User: The target is the ferrous iron transporter FeoA-like domain-containing protein from Helicobacter.

Target sequence: MTLYEGIEGQTYKIIQIKTPDETLAHRLLSLGLTKDSQIFLERFSSNKATLAIQINHSKLALRDSEAQIIIVEPL

Starting nanobody, numbered sequentially: EVQLVESGGGLVQPGGSLRLSCAASGRSISNLSIGWFRQAPGQEREFVALILRRDGDTDYSDSAKGRFTISRDNAKNTVYLQMNSLKPEDTGVYFCAALDFDPTFQEYWGQGTQVTVSS

The predicted pose of the binder on its target:
Amino acid sequence: MTLYEGIEGQTYKIIQIKTPDETLAHRLLSLGLTKDSQIFLERFSSNKATLAIQINHSKLALRDSEAQIIIVEPL
Amino acid sequence: EVQLVESGGGLVQPGGSLRLSCAASGRSISNLSIGWFRQAPGQEREFVALILRRDGDTDYSDSAKGRFTISRDNAKNTVYLQMNSLKPEDTGVYFCAALDFDPTFQEYWGQGTQVTVSS
């Protein structure tokens, strides 16, 4: 499943990142978004165009298109 | 198909130095972005440093800036992490990871090398 299909308030484990975009991949890596990382899905925006997540000690916002390239499983 | 082997870990006193090596095979490191991560006991794996494949630009975590240096030797197909001014909180298993973008994005991980900073 993709992170975009996730449920608010639930924690997921990253299985894989699927992106051709090197700049995005490097940024995600430096933020700790890698295989086996745990992501807490805090909240979707009202139209689900963005979502707030927490990883390690950081909060970030992801766009729907970014959440769709992050493959996860429930923790 | 990229294989990564870390080495250079060990026991060191606070204030000491270590150099970690990440030997790659299967592809030239000139075509890979390579990073270091660490995992302390009871903690999640955290980012330490990254060196980009094209221009060799680097990025560091806040805890690594000023103390750690990532570098590469294309002739030896090896990436290094020079760690200076080591602290007990640097203790953990250090992993290297390779990002390969051809033909599709792939993420490869080494087995890890233990670094222990203790008196």

All structures and binding effects here are model predictions, and experiments might show otherwise.

In the binder's CDR2, Arg53 forms a salt bridge with target Glu22. What does Arg53Met do?

Model: It is predicted to impair binding, and no reliable pose emerges. Methionine is uncharged, so the likely cost is the lost pairing with Glu22.

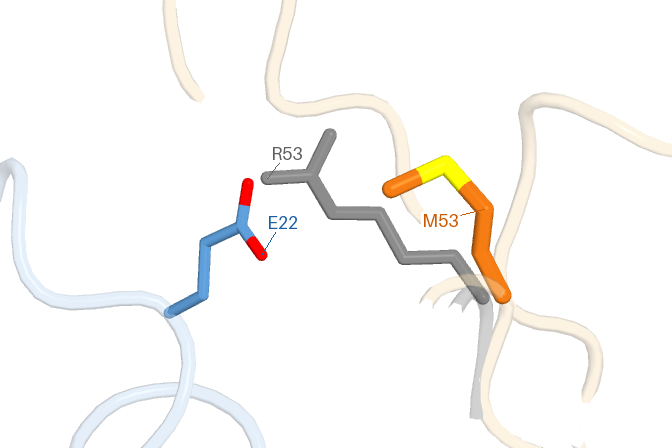
Arg53Met beside Glu22, with the old side chain gray, the new one orange and target residues blue. Throughout, dashed lines are the polar contacts of just the one model drawn; the description keeps to bonds found in a majority of the models.

User: What about Leu52Ser, Arg53Gly and Glu107Ile together? Leu52 rests on target His26, Arg53 pairs with Glu22, and Glu107 in CDR3 touches Thr34 and hydrogen-bonds to the Lys35 backbone.

Model: This mutant scores far below the start. Its placement is uncertain, and no single mutation can be blamed.

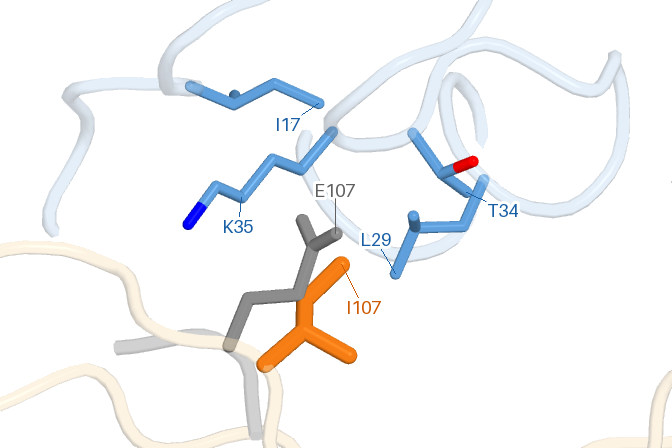
Glu107Ile near target Thr34 and Lys35.

User: And Glu107Phe alone, at that contact with the target's Thr34–Lys35 loop?

Model: It is predicted to destabilize the complex greatly, leaving no dependable pose. A phenyl ring cannot replace the carboxylate's hydrogen bond, which may explain it.

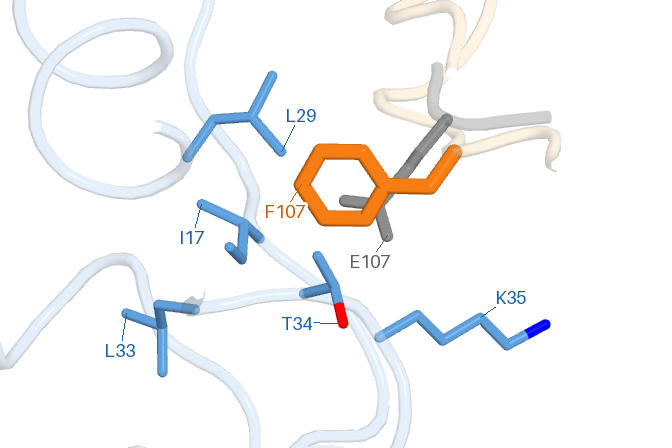
Glu107Phe near target Leu29, Thr34 and Lys35.

User: Leu50 in CDR2 lies against His26 and Leu29 on the target's helix. How does Leu50Ser fare?

Model: It is predicted to be very damaging, with the binding mode unresolved. Small, polar serine probably leaves that helix face poorly covered.

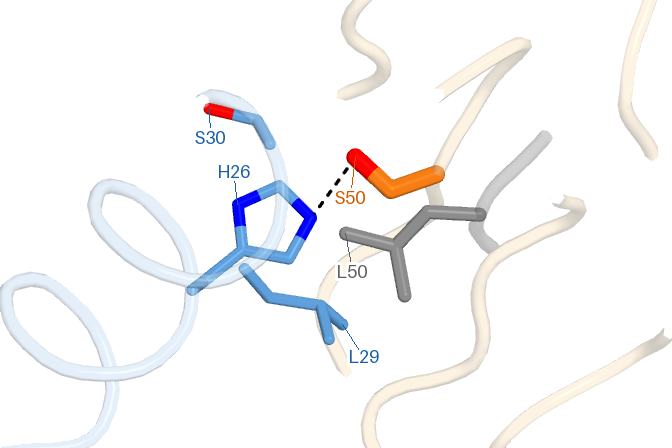
Leu50Ser beside target His26, Leu29 and Ser30.

User: Suppose we combine Ser33Tyr, Leu50Asp and Phe105Tyr. Ser33 in CDR1 hydrogen-bonds to target His26, Leu50 covers His26 and Leu29, and Phe105 in CDR3 touches Ile17 and Ala25.

Model: The mutant scores far below the start and has no trustworthy pose. A charge against Leu29 is a plausible cause, though the effects cannot be separated.

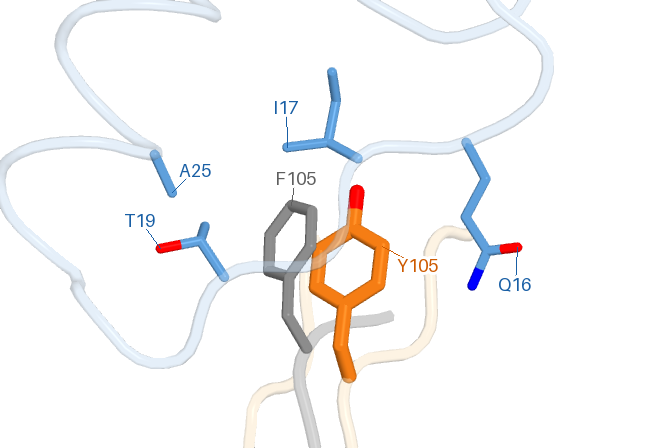
Phe105Tyr near target Ile17 and Ala25, with the mutant laid onto the earlier design's pose.

User: What does Glu107Ser do to the contact with target Thr34 and Lys35?

Model: It is predicted to impair binding severely, and the docking is uncertain. Serine is polar but perhaps too short to reach the Lys35 backbone.

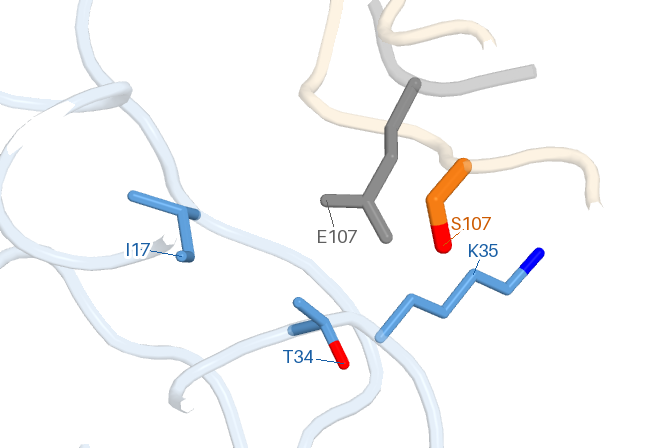
Glu107Ser near target Thr34 and Lys35.

User: Leu99 in CDR3 sits against target Leu29. What happens with Leu99Arg?

Model: It is predicted to stabilize the complex and becomes the working design. Arg99 touches target Ala25 and Leu29 and hydrogen-bonds to the backbone of Ile17 and Thr19, so its reach and polar tip probably help. Binder residues 33, 52 and 53 gain contacts with Glu22, while Phe37 and Leu50 leave Leu29 and Phe101 leaves Ala25.

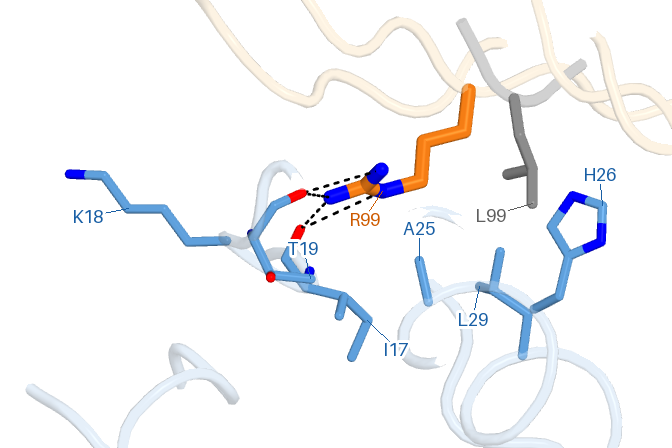
Leu99Arg among target Ile17, Thr19, Ala25 and Leu29.

User: On that design, what about Leu50Ile, Arg99His and Phe105Asp? Leu50 touches target His26, Arg99 makes those backbone bonds, and Phe105 now lies along Lys18, Thr19 and Pro20.

Model: Together they are predicted to be highly damaging, without a credible pose. Histidine's shorter reach or the lost phenyl ring could each contribute.

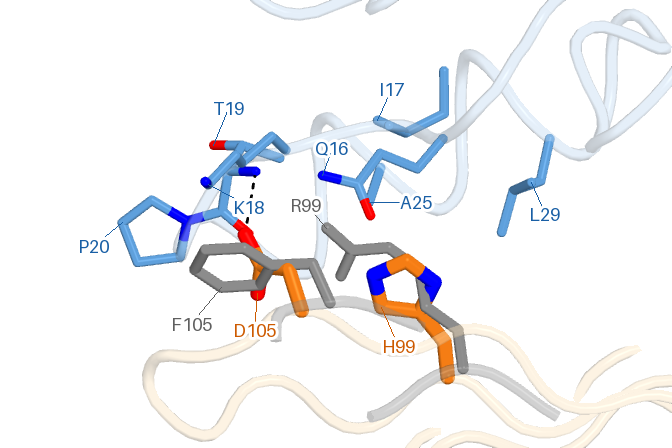
Phe105Asp and Arg99His near target Ile17, Lys18, Thr19 and Pro20.

User: The backbone of Thr104 in CDR3 hydrogen-bonds to target Gln16. How does Thr104Val compare?

Model: It scores far below the working design, with no settled pose. Valine has the same backbone groups, so the contact alone does not explain this.

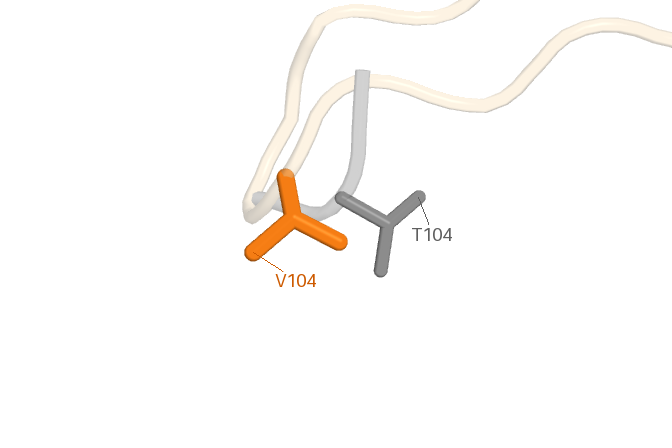
Thr104Val, with no target residue close enough to draw.

User: And Phe105Tyr alone, where the ring meets target Lys18, Thr19 and Pro20?

Model: It is predicted to be tolerated, scoring about the same, and is not kept. Tyr105 retains that packing, presumably through its similar ring, and its backbone hydrogen-bonds to target Gln16.

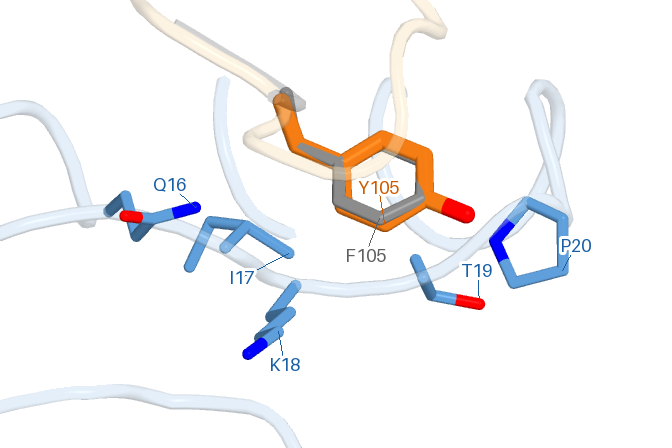
Phe105Tyr along target Gln16, Lys18, Thr19 and Pro20.

User: What of Ser33Arg, Arg54Phe and Asp59Gln? Ser33 hydrogen-bonds to target Glu22, while in CDR2 Arg54 grazes Glu22 and Asp59 brushes Ser30.

Model: The set is predicted to destabilize the complex markedly, and its placement is unclear. Arginine may crowd position 33, but that change is not isolated.

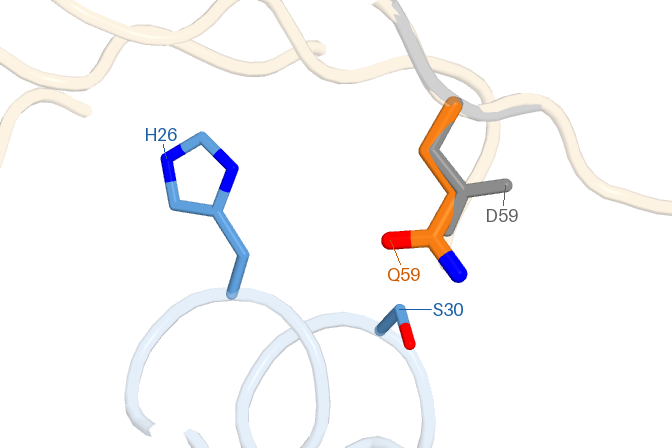
Asp59Gln near target His26 and Ser30, with the mutant laid onto the earlier design's pose.

User: Consider Ser33Ala, Leu52Phe and Arg53Lys. All three original residues contact target Glu22, and Leu52 also touches His26.

Model: This mutant scores below the working design. Phe52 keeps both contacts, but Ala33 has no lasting contact, and Lys53 still meets Glu22 without the salt bridge. Those polar losses may account for the drop.

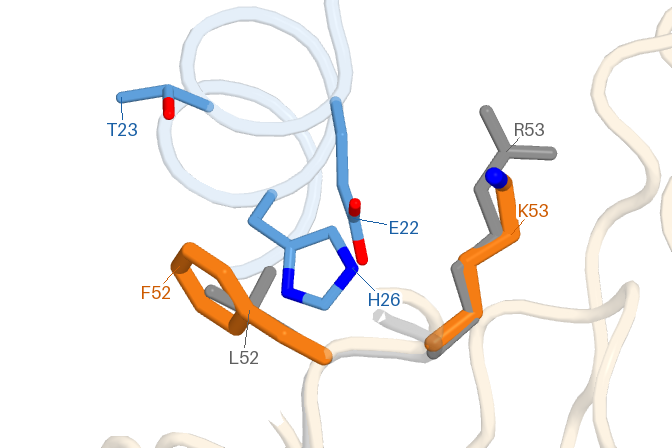
Leu52Phe and Arg53Lys beside target Glu22 and His26.

User: How about Ser33Thr with Ile51Val? Ser33 bonds to target Glu22, and Ile51 in CDR2 has no persistent target contact.

Model: The pair is predicted to be neutral and is not carried forward. Thr33 preserves the hydrogen bond, as its hydroxyl would suggest, and Val51 stays out of the interface.

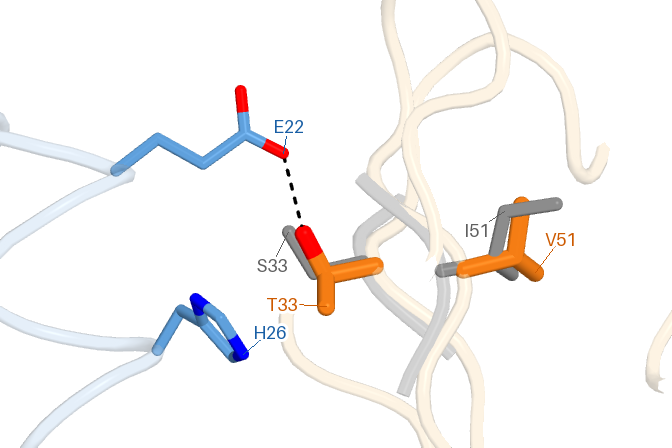
Ser33Thr and Ile51Val with target Glu22 and His26.

User: And Arg54Phe with Glu107Gln? Arg54 skims target Glu22, while Glu107 touches Thr34 and Lys35 and bonds to the latter's backbone.

Model: They are predicted to impair binding sharply, with no convincing pose. Glutamine keeps glutamate's length, hinting that charge matters, though Arg54Phe could be responsible instead.

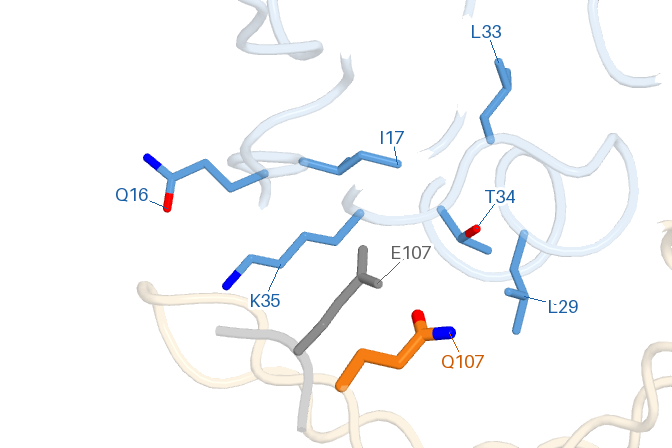
Glu107Gln near target Thr34 and Lys35.

User: What do Ile34Met and Leu52Asn do? Binder Ile34 in CDR1 makes no stable target contact, and Leu52 rests on target Glu22 and His26.

Model: They are predicted to be advantageous, and both enter the working design. Asn52 still touches Glu22 and now hydrogen-bonds to His26, although Arg53 loses its salt bridge. The amide may suit these polar neighbors, but Met34, still away from the target, could help indirectly.

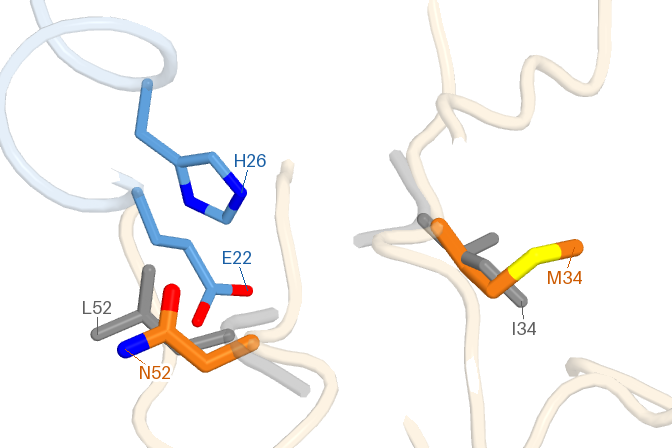
Leu52Asn and Ile34Met with target Glu22 and His26.

User: Phe105 covers target Lys18, Thr19 and Pro20, and its backbone bonds to Gln16. What about Phe105Val?

Model: It scores far below the working design. The backbone bond survives and Arg53 regains its salt bridge, but the packing disappears. Valine seems too small to cover that target loop in this arrangement.

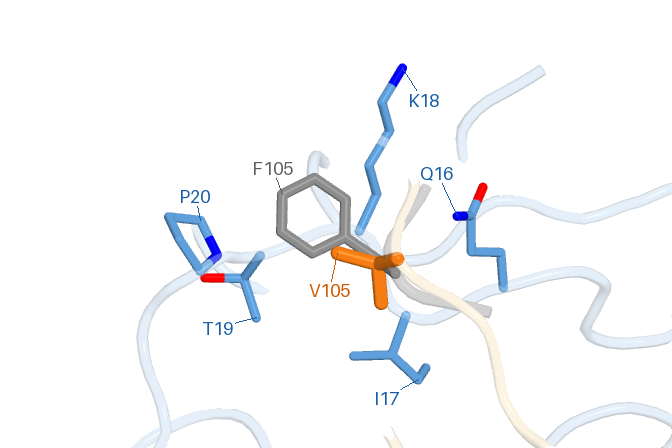
Phe105Val near target Gln16, Lys18, Thr19 and Pro20.

User: What if Asp102Gly, Thr104Val and Phe105Val come together in CDR3? Asp102 has no regular contact, the other two bond to target Gln16 through their backbones, and Phe105 covers Lys18 to Pro20.

Model: That is predicted to be very damaging, and the pose is indeterminate. Each valine has already scored poorly alone, so glycine's role is unknown.

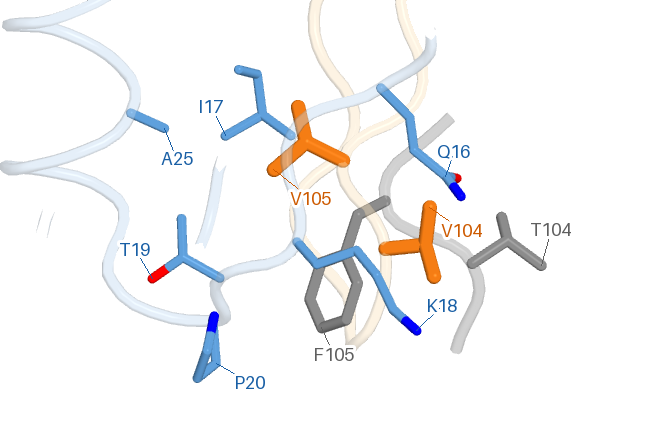
Phe105Val and Thr104Val near target Gln16, Lys18, Thr19 and Pro20.

User: And Thr104Val alone on the current working design, where its backbone still bonds to target Gln16?

Model: It is again predicted to destabilize the complex greatly, with no reliable pose. The hydroxyl might support this CDR3 shape, but the contacts do not establish that.

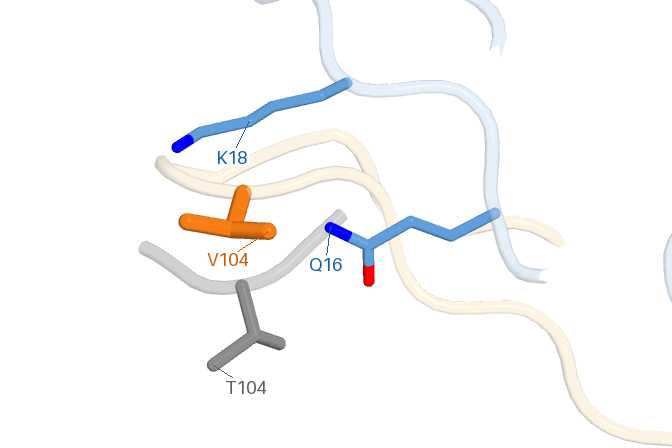
Thr104Val near target Gln16 and Lys18.

User: What about Arg99Ile, Thr104Val and Phe105Pro? Arg99 touches target Ala25 and bonds to the Ile17 and Thr19 backbone, Thr104 and Phe105 bond to Gln16, and Phe105 covers Lys18 to Pro20.

Model: The combination is predicted to improve binding and becomes the working design. Ile99 meets target Leu29, Val104 takes over Lys18 and Thr19, and Pro105 rests on Ile17 while keeping the Gln16 bond. Arg53 and Arg54 gain salt bridges to Glu22 and Phe101 regains Ala25, while Ser33, Asn52 and the Arg53 backbone release Glu22. Proline may reshape CDR3 so that valine fits, though no mutation can be credited alone.

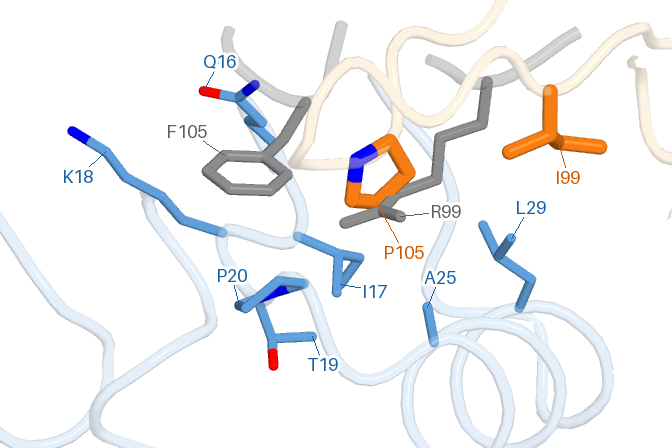
Phe105Pro and Arg99Ile near target Gln16, Ile17 and Leu29.

User: Which design is best overall?

Model: That one, which scores far above the start and has a confidently predicted interface. It carries Ile34Met, Leu52Asn, Leu99Ile, Thr104Val and Phe105Pro.

Final sequence: EVQLVESGGGLVQPGGSLRLSCAASGRSISNLSMGWFRQAPGQEREFVALINRRDGDTDYSDSAKGRFTISRDNAKNTVYLQMNSLKPEDTGVYFCAAIDFDPVPQEYWGQGTQVTVSS

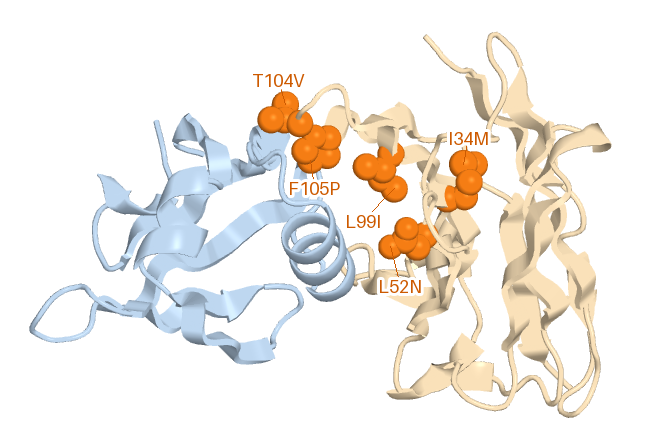
The final complex, with the target pale blue, the binder pale orange and side chains that differ from the start as orange spheres.

User: What does this target want from a binder?

Model: Along the target's helix, the predictions favor positive charge facing Glu22, from Arg53 and Arg54, and small polar partners for His26, from Ser33 and Asn52. Hydrophobic Leu50, Ile99 and Phe101 cover that same helix, and framework Phe47 meets its Ser30.

At the target's Thr34–Lys35 loop, they favor Glu107, alongside hydrogen bonds from framework Arg45 and packing from Phe37 and Trp109, though the framework is never varied. Along target Gln16 to Pro20, they favor a backbone hydrogen bond plus side-chain packing, supplied either by an aromatic residue at 105 with Arg99 and Thr104 or, better, by Ile99, Val104 and Pro105 together.

They argue against removing the charge at binder position 53, putting a small polar residue at 50, replacing Glu107, or introducing valine at 104 or 105 on its own.